A nanobody against the type III secretion protein SctB

This site on bacterial SctB poses a problem of mixed chemistry. Acidic side chains lie among aliphatic ones on a largely helical surface, beside a loop bearing tryptophan and proline. A binder must cover the nonpolar parts while compensating the charged groups for the water they lose.

Target sequence: MQTLLNHLASRLGQKPFVSDRQGHYHLHIDNYNLFFRQQGTELVLSSPLSWRHNPKDPSGAELLKTLLQQVTRWGRHAPHALTLDESENLILEARLNLDSLDVQILEQMLTLHVDLLEQVMALLSETQSAPQWKQAIWQP

Starting nanobody: QLQLVESGGGLVQAGGSLRLSCTASGSARKMGWFRQGPGKEREFVAVIYIGTGTTYYVDSVKGRFTISRDNAKNTLYLQMNSLKSEDTAVYYCAARGLFKDGSDYWGKGTRVTVSS

Predicted structure:
């Protein structure tokens, strides 16, 4: 994994990745945080979302239904999944087999990961009753 | 630096069609079109996400405009049908990179004039 991440850091034009106390590596793209960890023969790419499931809010159930429908569409084309952690925080996660992973494939998966994050965050914004002042998909 | 070159603008009568093209010199995570009408601010028109192929449009062009991309040629298209006078604007190609700090890159624009 370290050799792969060194190639990625070089292509991004940044310093080599340094792991945190949990052995996780951090990457920031635009406004999104991405984390890498090794789990057996897999590289796990994950991003916690700023959304926590509240079982007392029935609008959350409709949002989860919409997101699960979207995950079904992704499952044909991407290894990404949405999960809830033990504290019910939403996480976007992909598991990539290190044996078949090179830097070009990793870049493609990162592009896809950020794209999916942006789409999920847009859906979360629409249903949160938050201020809508930044809902333009692309502001220059 | 990512460079974007638009083409395909021109004069067209209302109800007509135009196809804009934009050739990019490098990779992006999303590409799109913006436009600036006379005396107006630049506004979003359409985007295509390179990863999923997902597209979005401003409501005023839905059903009339189609964004597409030729990945092999790194070329972005905007097919504009059923043009209206309010579509008169300078159209800008835009791209957001994945690498090199996620900066936005802009073309110089191509003028579209819709006459009644």
């Amino acid at each position: 994994m370290q050799t792969l991440l060194n190639h990625l850091a070089s292509r991004l034009g940044q310093k080599p990745f340094v792991s945190d106390r949990q052995g996780h590596y951090h990457l920031h793209i635009d406004n999104y945080n991405l984390f890498f960890r090794q789990q057996g023969t897999e590289l796990v790419l994950s991003s916690p979302l700023s959304w926590r499931h509240n079982p007392k809010d029935p609008s959350g159930a409709e949002l989860l239904k919409t997101l699960l429908q979207q995950v079904t569409r992704w499952g044909r084309h991407a290894p990404h999944a949405l999960t809830l952690d033990e504290s019910e925080n939403l996480i976007l996660e992909a598991r990539l087999n290190l044996d078949s992973l090179d830097v070009q494939i990793l870049e493609q998966m990162l592009t896809l990961h950020v794209d999916l994050l942006e789409q999920v965050m847009a859906l979360l914004s629409e249903t949160q009753s938050a201020p809508q002042w930044k809902q333009a998909i692309w502001q220059p | 630096q990512l460079q974007l070159v638009e083409s395909g603008g021109g004069l067209v009568q209302a109800g007509g069609s135009l196809r804009l093209s934009c050739t990019a010199s490098g990779s992006a995570r999303k590409m799109g079109w913006f436009r600036q009408g006379p005396g107006k601010e630049r506004e979003f028109v359409a985007v295509i996400y390179i990863g999923t192929g997902t597209t979005y449009y401003v409501d005023s062009v839905k059903g009339r405009f189609t964004i597409s991309r030729d990945n092999a040629k790194n070329t972005l298209y905007l097919q504009m049908n059923s043009l209206k006078s309010e579509d008169t604007a300078v159209y800008y190609c835009a791209a957001r990179g994945l690498f090199k700090d996620g900066s936005d890159y802009w073309g110089k624009g191509t003028r579209v004039t819709v006459s009644s």

All structures and outcomes described here were predicted by a structural model and remain unverified by experiment. Residues are numbered sequentially along each chain, without an antibody numbering scheme. Each mutant was made from the best design so far; changed residues belong to the binder, and the residues they touched to the target.

(1) R96W replaced an arginine that rested against target Trp138. Predicted binding was diminished by it. The tryptophan lay against Trp133 and Ile137 instead, the pose shifted, and binder Lys30 and Val47 lost contact with Trp138. The bulky ring probably disturbed the fit around this target loop.

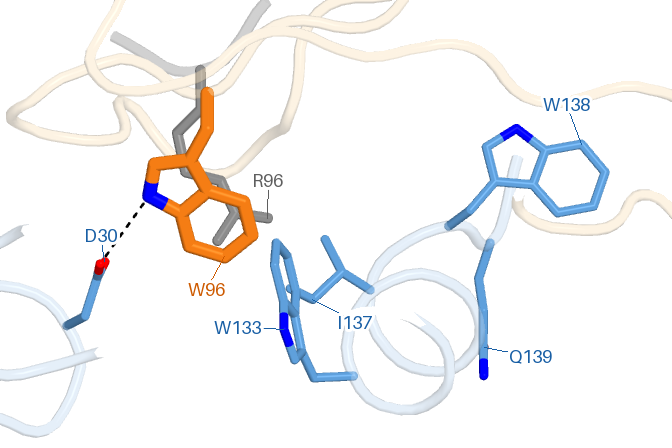
R96W near target Trp133, Ile137 and Trp138, with the old side chain gray, the new one orange and target residues blue. Here and below, any dashes link polar atoms that lie close in one sampled model; a bond that most other predictions lack is treated as absent in the text.

(2) T54F removed a threonine hydrogen-bonded to target Gln119. Relative to the starting design, the mutant was expected to bind about the same. Phenylalanine touched Trp74 and Gln119, perhaps trading the hydrogen bond for packing of similar worth. It was not kept.

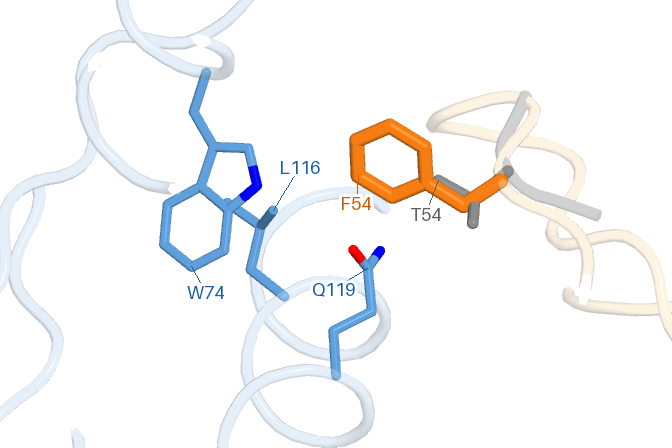
T54F beside target Trp74, Leu116 and Gln119.

(3) R29K and Y56T altered an arginine salt-bridged to target Asp30 and Glu118 and a tyrosine that met Gln119 and Ile137. According to the model, the pair decreased binding. No reliable pose emerged. Lysine may span two carboxylates less readily than arginine, but the lost aromatic ring could equally have been responsible.

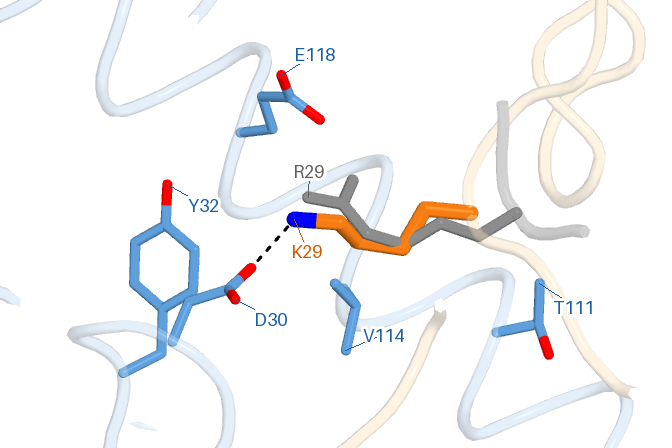
R29K with target Asp30, Val114 and Glu118.

(4) R29N and R96I removed the same bridging arginine and the one lying on target Trp138. By the model's reckoning, this mutant was a far weaker binder than the starting design. Its placement was uncertain, though losing two positive charges opposite an acidic surface was a plausible cause.

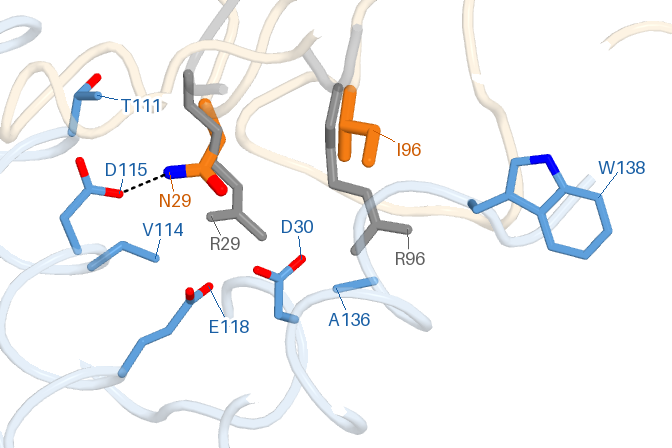
R29N and R96I with target Asp30, Glu118 and Trp138.

(5) Y49F deleted a hydroxyl bonded to target Glu118, while G51Q replaced a glycine that grazed Thr111, Leu112 and Asp115. Predicted affinity held roughly steady, and the pair was set aside. Phe49 still lay against Asp115 but lacked the hydrogen bond, whereas Gln51 formed one to the Gln108 backbone. A loss and a gain may have cancelled.

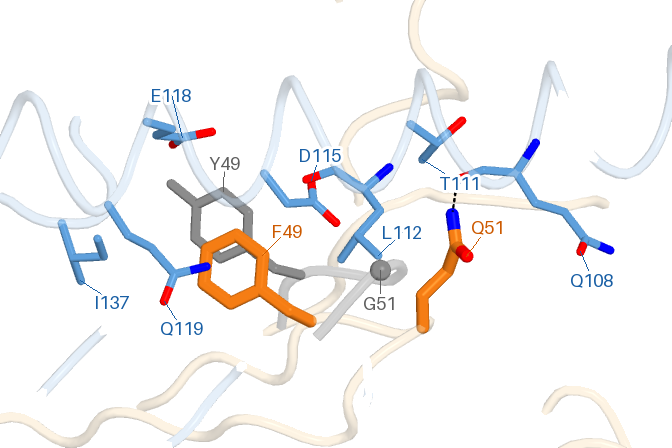
Y49F and G51Q near target Gln108, Asp115 and Glu118.

(6) T52Y and D104R replaced a threonine hydrogen-bonded to target Asp115 and Gln119 and an aspartate hydrogen-bonded to Trp138. With both in place, the binder was predicted to underperform the starting design. Tyr52 reached Trp74, Leu112 and Leu116, and Arg104 bonded to the Gln139 backbone, apparently too little to repay the lost hydrogen bonds.

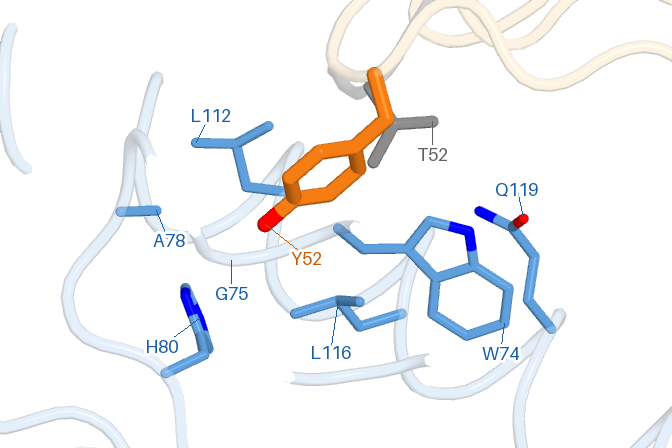
T52Y among target Trp74, Leu112 and Leu116.

(7) F99Y added a hydroxyl to a ring lying on target Leu12 and Glu107. Modelled binding was essentially unaffected, and phenylalanine stayed. Of the two contacts, tyrosine retained the one with Leu12, which may have been the more important.

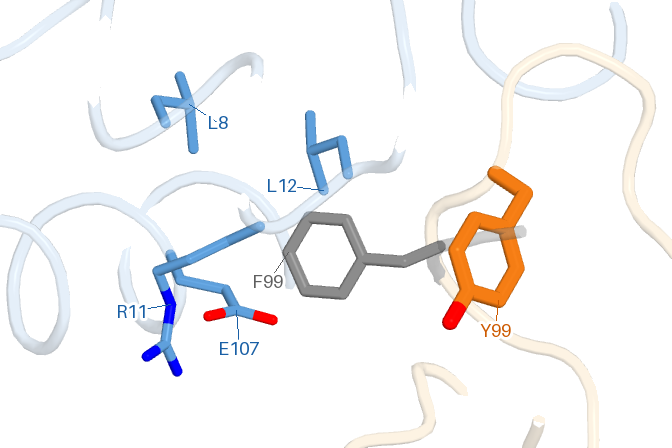
F99Y beside target Leu12 and Glu107.

(8) G51Q alone gave a side chain to the glycine skimming target Thr111, Leu112 and Asp115. Relative to the start, it was predicted to bind far better, and it became the best design so far. Glutamine bonded to the Gln108 backbone and leaned on Leu112, while binder Arg29 gained a salt bridge to Asp115. By comparison, Y49F appeared to have erased this benefit in mutant 5.

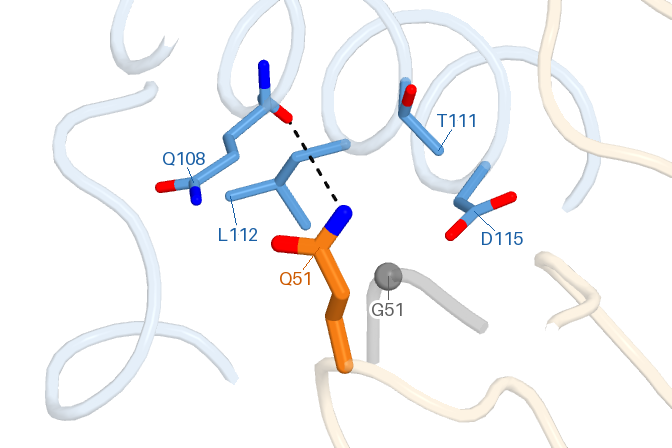
G51Q with target Gln108, Thr111, Leu112 and Asp115.

(9) K30Y and G102Y replaced a lysine that engaged target Glu118, the Ile137 backbone and Trp138, and a glycine just within reach of Asp30. According to the model, they greatly decreased binding. The complex could not be placed with confidence. The lost salt bridge or crowding by either ring could have been the cause.

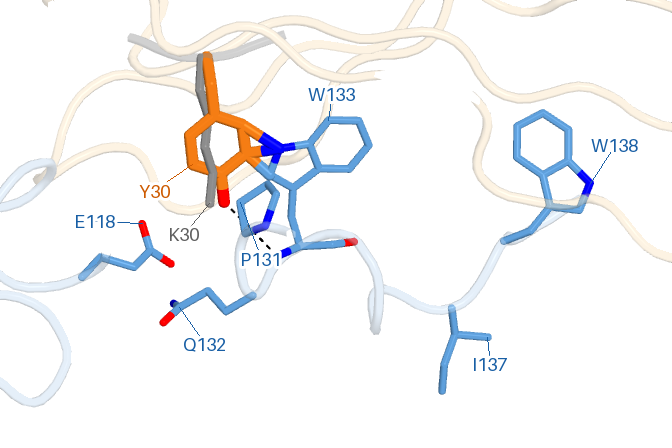
K30Y near target Glu118, Ile137 and Trp138.

(10) Y49N removed the tyrosine that covered target Asp115, Gln119 and Ile137 and bonded to Glu118. By the model's reckoning, the mutant was far weaker than the best design so far. No dependable pose was found, but asparagine was probably too short to replace either ring or hydroxyl.

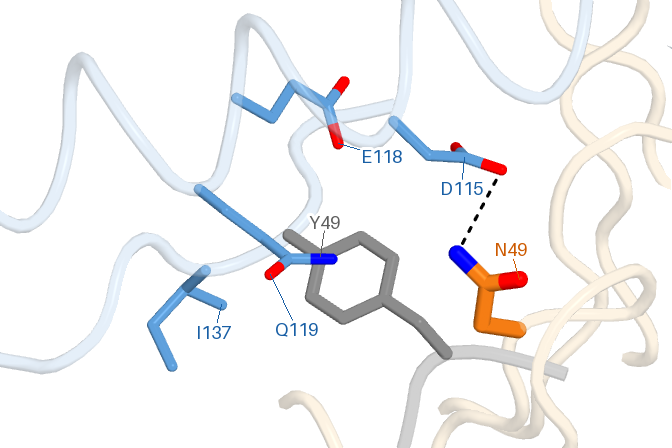
Y49N with target Asp115, Glu118, Gln119 and Ile137.

(11) Y56V and D104Y altered a tyrosine then resting on target Trp133 and Ile137 and the aspartate bonded to Trp138. Computed affinity declined. Val56 reached only Trp133, Tyr104 touched Trp138 without a hydrogen bond, and binder Phe34 and Trp106 left Pro140. Together these losses suggested a looser hold on the target loop.

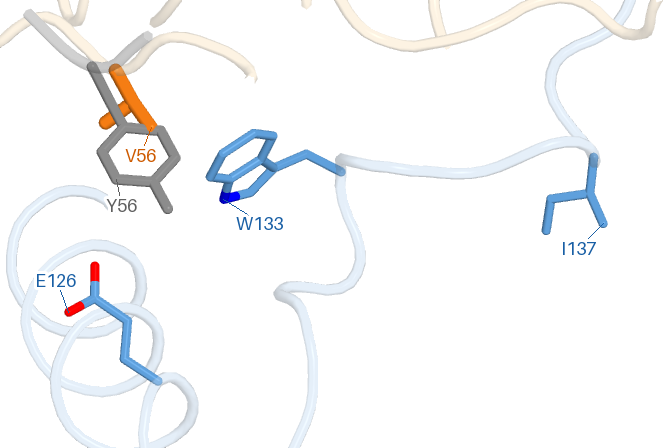
Y56V beside target Trp133 and Ile137.

(12) G97T changed a glycine with no lasting target contact, and D104N changed the aspartate on target Trp138 to its amide. With both in place, the binder outperformed the best design so far in the model, and both were carried forward. Asn104 kept the hydrogen bond to Trp138 and added one to the Gln139 backbone. Thr97 found no steady partner but may have stiffened its loop, so the credit could not be divided.

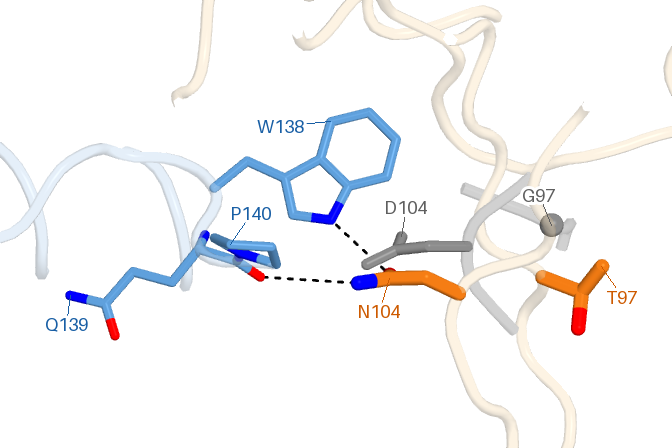
D104N and G97T with target Trp138, Gln139 and Pro140.

(13) Y49I put a branched aliphatic group in place of the tyrosine touching target Asp115, Glu118, Gln119 and Ile137. Predicted binding was sharply diminished. Isoleucine reached only Asp115. Taken with the phenylalanine and asparagine mutants, this implied a need for both ring and hydroxyl.

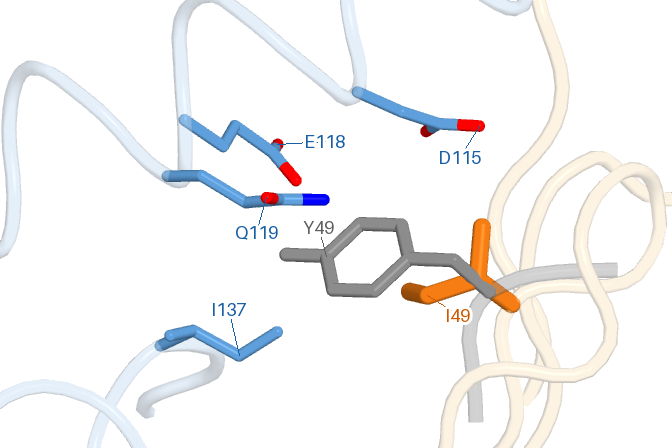
Y49I with target Asp115, Glu118, Gln119 and Ile137.

(14) Q51E and T54P replaced the glutamine bonded to the backbone of target Gln108 and a threonine that by then only brushed Trp74 and Gln119. Relative to the best design so far, the mutant was predicted to bind worse. Glu51 still bonded to Gln108 and Pro54 touched Gln119, so the contacts explained little. Added negative charge near an acidic helix, or backbone strain from proline, may have mattered.

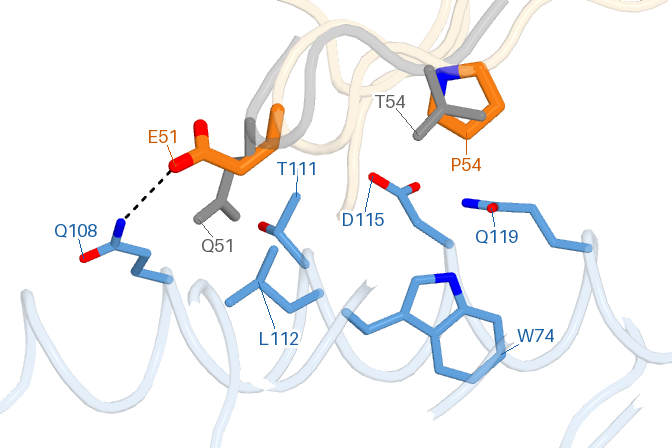
Q51E and T54P near target Gln108, Leu112 and Gln119.

(15) K100P and G102S changed a lysine in faint contact with target Leu12, Gln14 and His28 and a glycine lacking a steady partner. According to the model, they increased binding, and both were adopted. Ser102 hydrogen-bonded to Asp30, and binder Phe99 gained contact with Leu8 and Arg11. Pro100 scarcely met the target, so any contribution probably came through the shape of the binder loop.

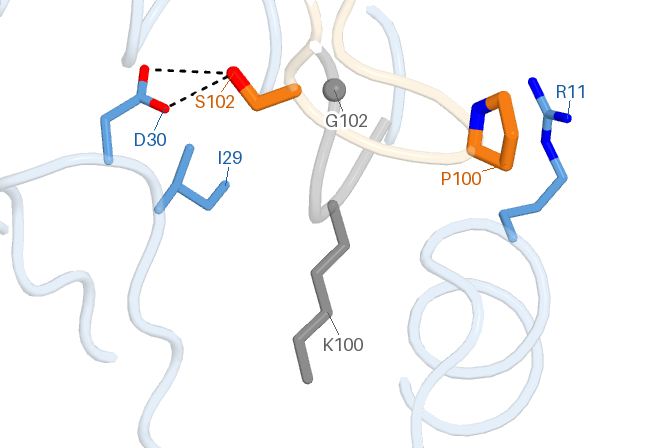
K100P and G102S near target Arg11, Ile29 and Asp30, with the old binder laid onto the new pose.

(16) F99Y and P100E altered the ring nestled against target Leu8, Arg11, Leu12 and Glu107 and the proline that skirted Arg11 to Gly13. By the model's reckoning, the mutant was weaker than the best design so far. Tyr99 kept only Arg11 and Leu12, Glu100 hardly reached the target, and binder Ser102 lost its bond to Asp30, suggesting a rearranged loop.

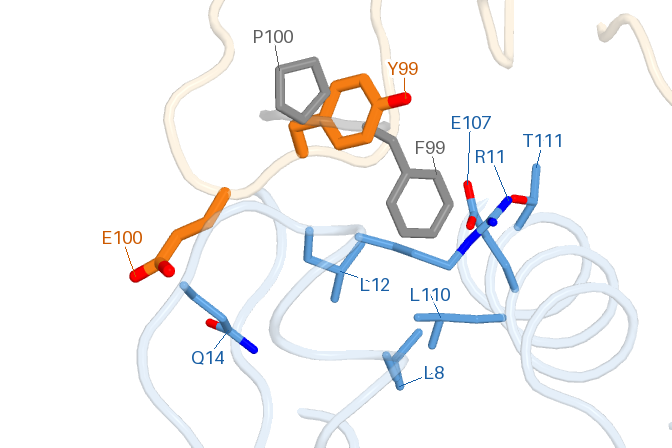
F99Y and P100E with target Leu8, Arg11, Leu12 and Glu107.

(17) P100E alone replaced that lightly touching proline. Predicted affinity declined. Glutamate made no stable contact, and the bond from binder Ser102 to target Asp30 again disappeared, so tyrosine was not needed to explain the previous result. Proline probably helped position the serine, although the added charge may also have been unfavorable.

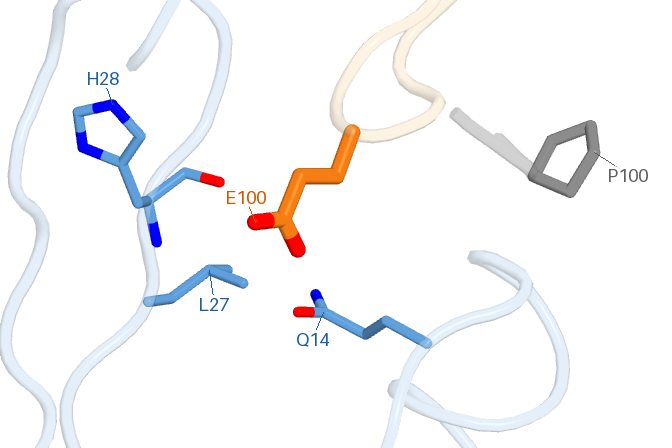
P100E near target Gln14, Leu27 and His28, with the old binder laid onto the new pose.

The best design overall was mutant 15, carrying G51Q, G97T, K100P, G102S and D104N. It was predicted to bind far better than the start, with a confidently modelled interface.

Final sequence: QLQLVESGGGLVQAGGSLRLSCTASGSARKMGWFRQGPGKEREFVAVIYIQTGTTYYVDSVKGRFTISRDNAKNTLYLQMNSLKSEDTAVYYCAARTLFPDSSNYWGKGTRVTVSS

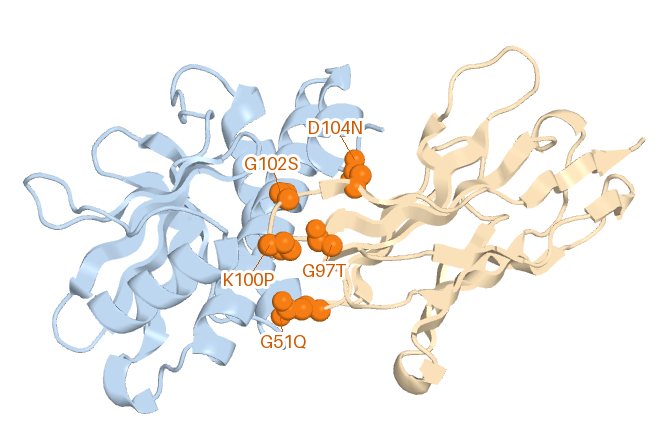
The final complex, with the target pale blue, the binder pale orange and side chains that differ from the start as orange spheres.

The predictions favored a binder that met the target's acids, Asp30, Asp115 and Glu118, with positive charges and hydroxyls: binder Arg29, Lys30, Arg96, Tyr49 and Ser102. The clearest single-change evidence supported tyrosine at 49 and glutamine at 51, the latter reaching the backbone of target Gln108. Around target Trp138 and Pro140, the favored design offered nonpolar Phe34, Val47, Ala94 and Trp106, with a small hydrogen-bonding residue at 104. Binder Leu98 and Phe99 covered the nonpolar surface around target Ile29 and Leu12, apparently helped by proline at 100.

The predictions argued against replacing binder Tyr49, and against tryptophan at 96 or glutamate at 100. Less certainly, because these changes came in pairs, they disfavored giving up Arg29 or Lys30, shrinking Tyr56, placing an acid at 51 or putting a large side chain at 104.